# Mutating a minibinder against the YcgR PilZN domain-containing protein

The target was the bacterial type III secretion system flagellar brake protein YcgR PilZN domain-containing protein.

Target sequence: MSEQSDFILRTAGLFAGSTLGGFGLMKLFTRKKPPVPEINAVLRIVTSGAAYRSHFVGVTPEGWTFTPPLQRDNYVPLKVGEPMIVETVMAGGVMIFQTFLKARHERPSILVAAVPKTWRLEDRRDALRIGEVGHLQTKLDGDRVGLIDISACGARIRSQAARTPGDRVKLEIAGMAEAIYAWVLDTTRKGDRYVVRLRFEEAADLQGLMA

Starting binder: SEYPFEYLAFNAFMIQKGLPSGKIKRLAKMFRQIYVENSTPEEKRELERLLRSGDMEGLERFIRRMARKLGLDDEELIEELIETLREFVEAERQ

A model of the two together, with the target as the first chain:
Amino acid sequence: MSEQSDFILRTAGLFAGSTLGGFGLMKLFTRKKPPVPEINAVLRIVTSGAAYRSHFVGVTPEGWTFTPPLQRDNYVPLKVGEPMIVETVMAGGVMIFQTFLKARHERPSILVAAVPKTWRLEDRRDALRIGEVGHLQTKLDGDRVGLIDISACGARIRSQAARTPGDRVKLEIAGMAEAIYAWVLDTTRKGDRYVVRLRFEEAADLQGLMA
Amino acid sequence: SEYPFEYLAFNAFMIQKGLPSGKIKRLAKMFRQIYVENSTPEEKRELERLLRSGDMEGLERFIRRMARKLGLDDEELIEELIETLREFVEAERQ
């Protein structure tokens, strides 16, 4: 209950009182209805500490429903009120949205998430990833990291340390005037390093990098 | 786009059973046509009663009656729907 209330209040506060984040944060909040995934659409769910796979079932008056997450090697202990970041592929592109778990049903075994209030649909045809960026000095929460690629909505970085999915991080790139705040979507081991995927809280202005 | 819980429960069953996505979509569409879009309130209550009681013979008769009423002529898909509903009801009772 209080975790759910805190999440809702934080989301509402960002929308209603945001003179601190300015107009960039307003791009993350939309009053339009979120696009609804198709039945059986694969959902990649990022919670504190991990990322999981699930499937969209449908919409009820209570909210959006999905199957309990599948994890081959780990139990998935989702709790009511737990915030989630969800990524799913749609006909219009890739959708990323924030929500929280509202309810768990046993018969049938199904989970209910709140209807998302913050979401972004990235059109695959319009998404531009810049891949010749490895020379840019980059820091993630103060640690030196390699930048693999970047778009207006996210980045991949190479790090000596794994990063925890669901964490909020600060990305700093030489040539950009402001730091970028982002969520960790996943961390994948590649040899002696890790590739970390980030999703930006606000769309980034990449003009400083296109010289 | 809000659906009865029993319809969503059937969809969740098909997903968890691992049916091919194309089959899930076709079965979900046919069941939606029968249960949600083209049924009277009395027909909805009858179907819900059949599902709760586990009356497999009654369920098959209901599905076939509704398929005839609606002009649904894909016999193979109708048979698959009946079979999948039977499995769903059996799973819910365990």

All structures and binding outcomes here are computed predictions, with no affinity measurements behind them.

## Q16->R

Q16->R left predicted affinity about unchanged. In the binder's first helix, Q16 had hydrogen-bonded to the backbone of target S109, whereas arginine only grazed target T67, P68 and Y75. That hydrogen bond therefore seemed dispensable, at least with arginine in its place. The starting design remained the current lead.

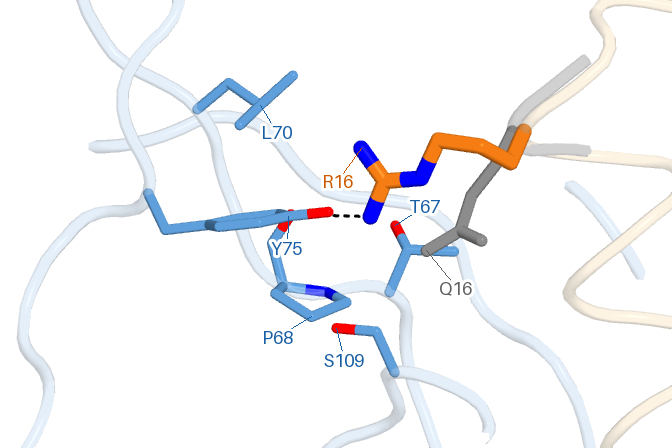
Q16->R near target T67, P68, L70, Y75 and S109, with the old side chain gray, the new one orange and target residues blue, as in all the close-ups. Each close-up shows one of several predicted models, with close polar atoms joined by dashes; the description keeps to bonds found in a majority of the models.

## S1->D

The complex bearing S1->D was predicted to be about as tight as that of the current lead. The binder's N-terminal serine had only brushed target V59, and aspartate found no lasting partner, so little seemed to be at stake here. Serine stayed.

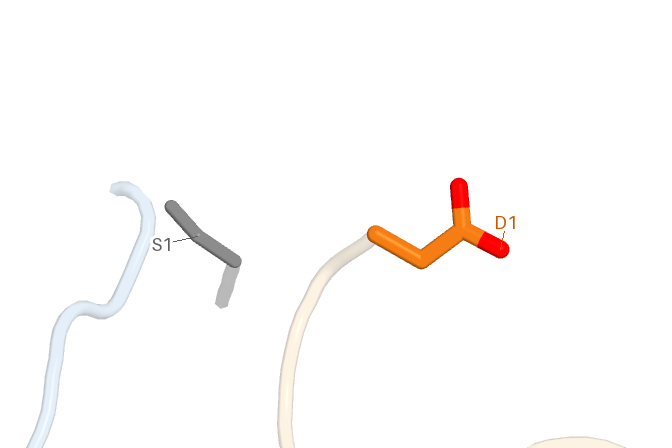
S1->D, with the old binder laid onto the new pose and no target residue close enough to draw.

## I24->V

Relative to the current lead, I24->V was predicted to bind far worse. I24, in the binder's second helix, had rested against target I39, and the valine candidate could not be placed reliably on the target. Valine keeps the β-branch but is a carbon shorter, so it may have fallen short of this hydrophobic partner.

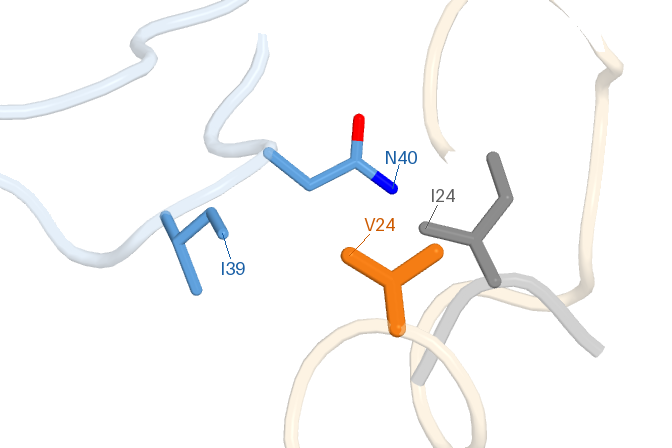
I24->V beside target I39 and N40.

## Q16->S/S21->L

The sequence containing Q16->S/S21->L was predicted to bind more loosely, and its binding geometry was uncertain. Binder Q16 had hydrogen-bonded to the backbone of target S109, and S21, in the second helix, to target N40. Serine has less reach than glutamine, and leucine's side chain cannot hydrogen-bond. Either change could have contributed, and neither was kept.

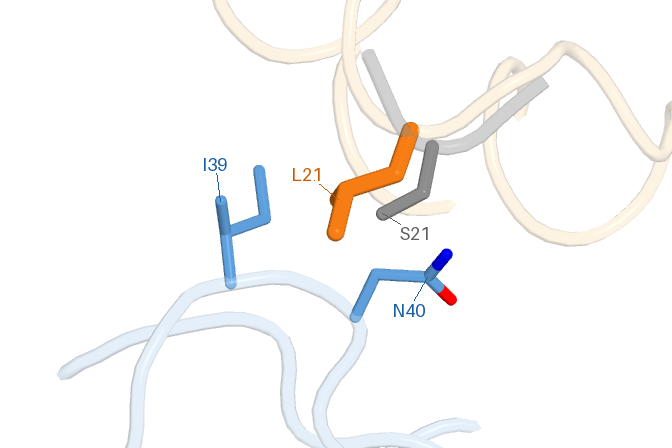
S21->L beside target I39 and N40.

## I15->F

With I15->F, predicted binding dropped sharply. I15, in the binder's first helix, had nestled among target N40, H55, V57 and T67, mostly strand residues. No dependable arrangement emerged for the phenylalanine candidate. A rigid aromatic ring probably did not fit the space, although it preserved hydrophobic character.

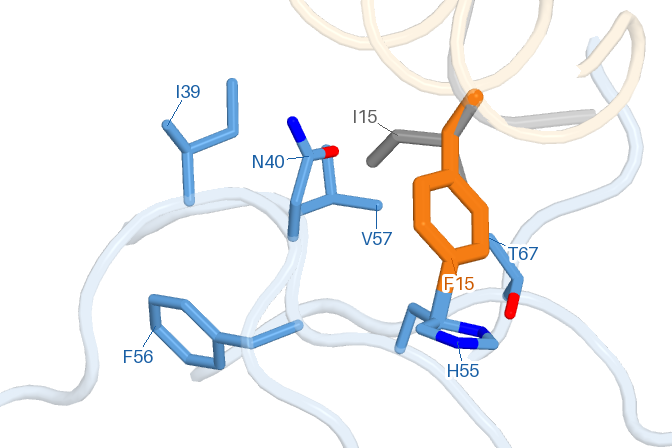
I15->F among target I39, N40, H55, F56, V57 and T67.

## L8->Y

L8->Y was computed to be unfavorable for binding. Binder L8 had lain against the target strand formed by V57, G58 and T60, where glycine's lack of a side chain allows a close approach. Tyrosine may have been too bulky or polar for that spot, though the candidate's position was too uncertain to confirm this.

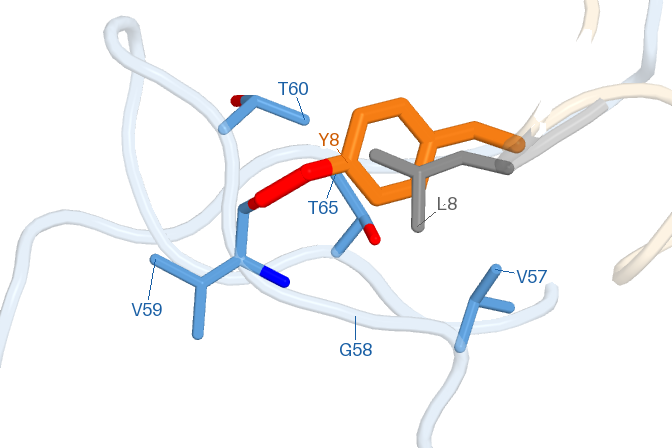
L8->Y beside target V57, G58, V59, T60 and T65.

## A9->I/Q16->W

A9->I/Q16->W greatly lowered predicted affinity and left the complex poorly defined. Binder A9 had sat against target P108, while Q16 bonded to the backbone of neighboring S109. Enlarging both residues may have crowded this target loop, but their effects could not be separated.

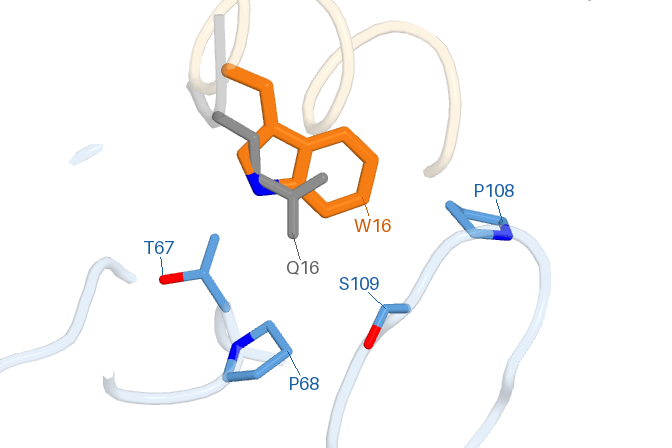
Q16->W near target T67, P68, P108 and S109.

## I15->Y/I24->M

The complex bearing I15->Y/I24->M was expected to be far looser than that of the current lead, with no trustworthy binding mode. These mutations replaced the isoleucine facing target N40, H55, V57 and T67 and the one facing target I39. Tyrosine plausibly shared phenylalanine's difficulty at binder position 15, but methionine could also have contributed.

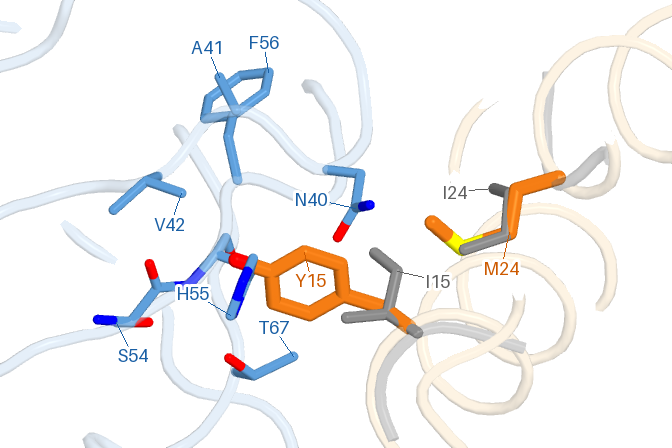
I15->Y/I24->M laid onto the earlier design's pose, with target N40, A41, V42, S54, H55, F56 and T67.

## K25->A

Relative to the current lead, K25->A was predicted to bind worse. K25, in the binder's second helix, had formed a salt bridge with target E38. Alanine has neither the charge nor the reach for that pairing, which may explain the loss, although the candidate's placement was unresolved. The starting design was still the current lead.

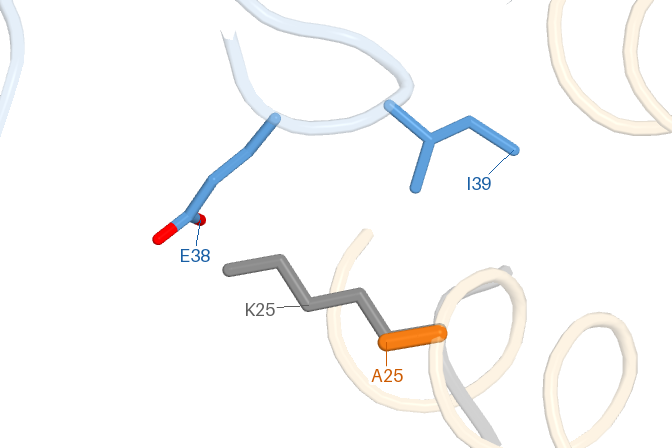
K25->A near target E38 and I39.

## N11->M/I15->H

The sequence containing N11->M/I15->H was expected to bind much more loosely, and it settled into no convincing orientation. Binder N11 had leaned on target I39, and I15 on the patch around target H55 and V57. Histidine put another ring, this time a polar one, at position 15. That made it a plausible cause, but methionine's share remained unknown.

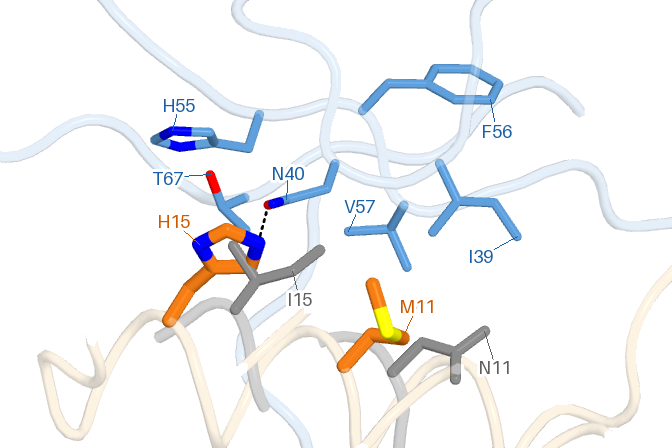
N11->M/I15->H with target I39, N40, H55, F56, V57 and T67.

## E92->R

With E92->R, predicted binding went up, and this candidate became the current lead. In the binder's fifth helix, E92 had lightly touched target R107 and P108, while arginine merely skimmed R107. Elsewhere, binder A12 gained contact with target I110. A small shift in seating may have helped, but the local contacts did not explain why a positive charge was preferred near a target arginine.

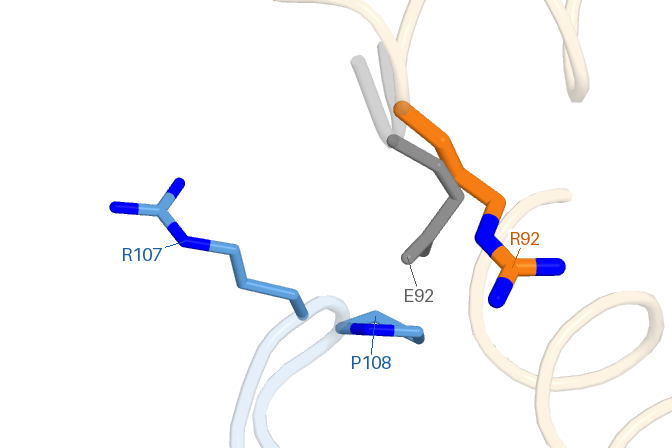
E92->R near target R107 and P108.

## I24->M

I24->M, now tested alone, was computed to be unfavorable for binding and was dropped. Methionine met target I39 and N40, just as isoleucine did in the current lead. Binder N11 even gained a hydrogen bond to the backbone of target V57, and binder I15 reached target I39. These contacts did not account for the loss. Taken with the valine result, it suggested that isoleucine's particular length and branching mattered.

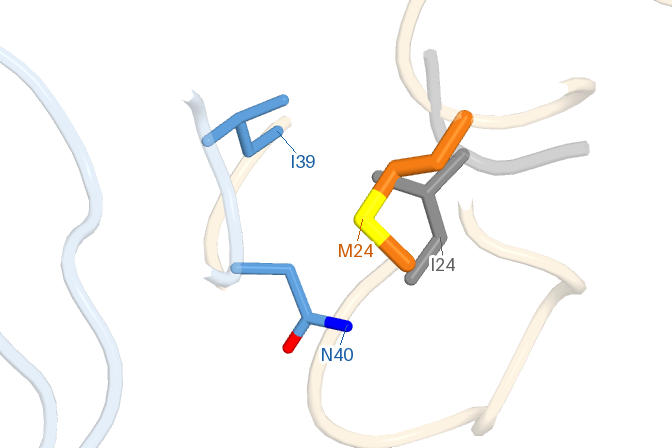
I24->M beside target I39 and N40.

## F13->L/S21->H

F13->L/S21->H raised predicted affinity, and both mutations joined R92 in the current lead. Position 13, in the binder's first helix, had no sustained target contact with either residue. Binder S21 had by now been only marginally in touch with target N40, whereas histidine hydrogen-bonded to it. The longer polar side chain offered a likely explanation, though this candidate alone could not apportion the gain.

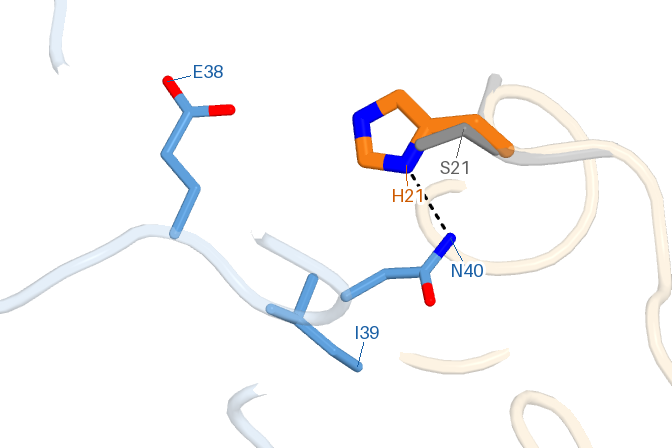
S21->H near target E38, I39 and N40.

## I15->V

The complex bearing I15->V was modelled as much looser than that of the current lead, and its structure was uncertain. Valine, being smaller, may have underfilled the space that binder I15 occupied among target N40, H55, V57 and T67. Since rings had also fared badly, the site appeared to select for a close match of shape. Isoleucine was retained.

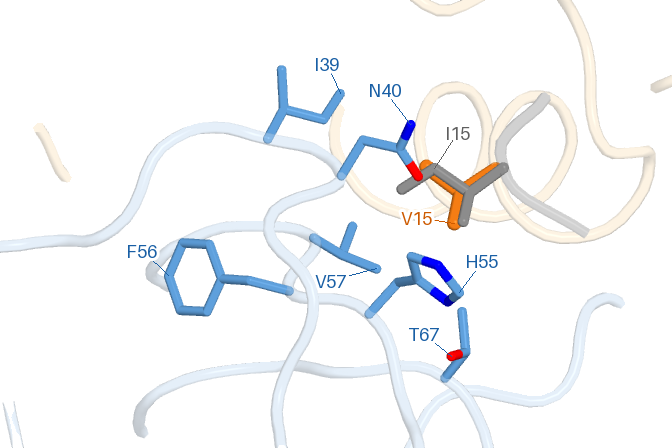
I15->V among target I39, N40, H55, F56, V57 and T67.

## E2->V

Relative to the current lead, E2->V was expected to bind about the same. Both side chains, in the binder's N-terminal loop, lay against target T60 and P61. The contact thus seemed to depend little on charge, and glutamate stayed.

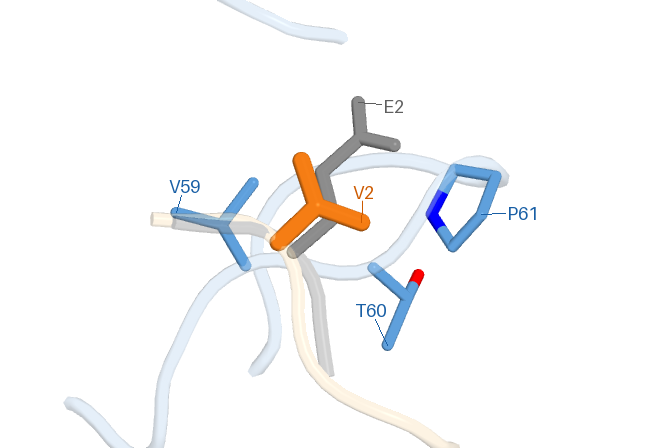
E2->V beside target V59, T60 and P61.

## H21->S

The sequence containing H21->S was predicted to bind far more loosely. The hydrogen bond from binder H21 to target N40 gave way to a glancing contact. Because L13 remained in place, this reversal isolated histidine's importance and suggested that it drove the earlier paired gain. H21 was kept.

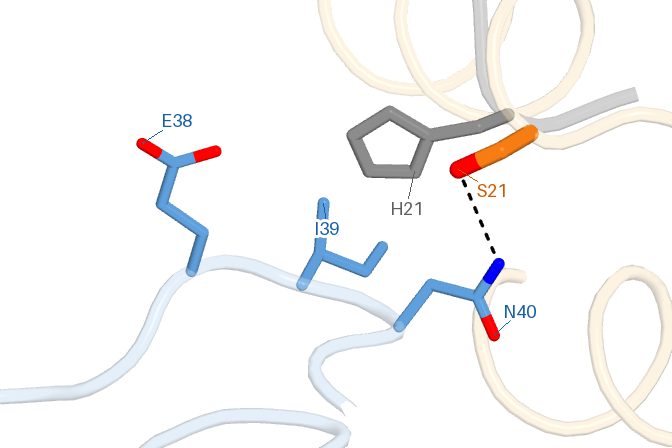
H21->S near target E38, I39 and N40.

## L8->I

With L8->I, predicted binding rose greatly, and the candidate became the current lead. Isoleucine preserved leucine's contacts with target V57, G58 and T60 and also reached target T65. The two residues are isomers, so moving the branch nearer the backbone probably improved the fit against the target's strands without adding the bulk of tyrosine.

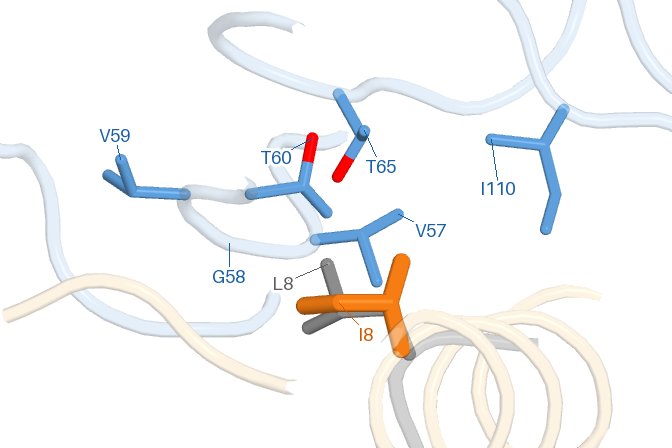
L8->I beside target V57, G58, V59, T60, T65 and I110.

## What the target favored

The best design overall carried L8->I/F13->L/S21->H/E92->R. It was predicted to bind far better than the starting binder, with a confidently modelled interface.

Final binder: SEYPFEYIAFNALMIQKGLPHGKIKRLAKMFRQIYVENSTPEEKRELERLLRSGDMEGLERFIRRMARKLGLDDEELIEELIETLREFVEARRQ

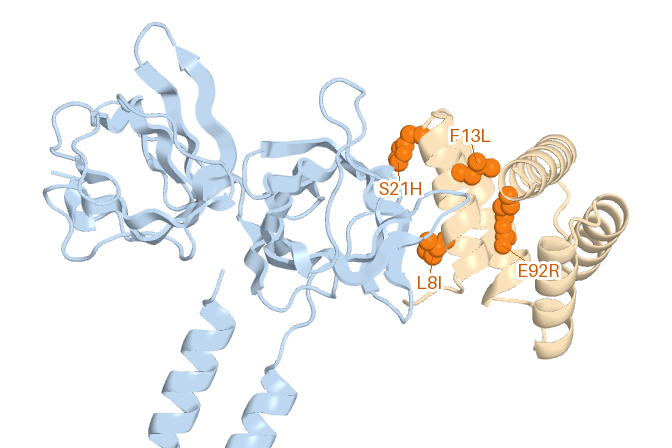
The final complex, with the target pale blue, the binder pale orange and the side chains that differ from the start as orange spheres.

The predictions favored precisely shaped aliphatic side chains at the heart of the interface. Isoleucine was preferred at binder position 8, against target V57, G58, T60 and T65; at position 15, among target N40, H55, V57 and T67; and at position 24, against target I39.

Among polar residues, they favored histidine at binder position 21, hydrogen-bonded to target N40. Lysine at 25 was also worth keeping, although its salt bridge to target E38 was not among the final modelled contacts. Arginine was preferred to glutamate at 92 for unclear reasons, and L13 had no demonstrated benefit of its own.

Further modelled support came from a backbone hydrogen bond between binder Y3 and target V59, and from binder F5, A9, A12 and F88 along target H105, P108 and I110. None of these binder residues was varied alone. Binder positions 1, 2 and 16 each tolerated the single substitution tried.

The predictions argued against rings at binder positions 8 and 15, valine at 15 or 24, methionine at 24, a return to serine at 21, and enlarging 9 and 16 together. On this surface, side-chain shape appeared to count for more than added hydrophobic bulk.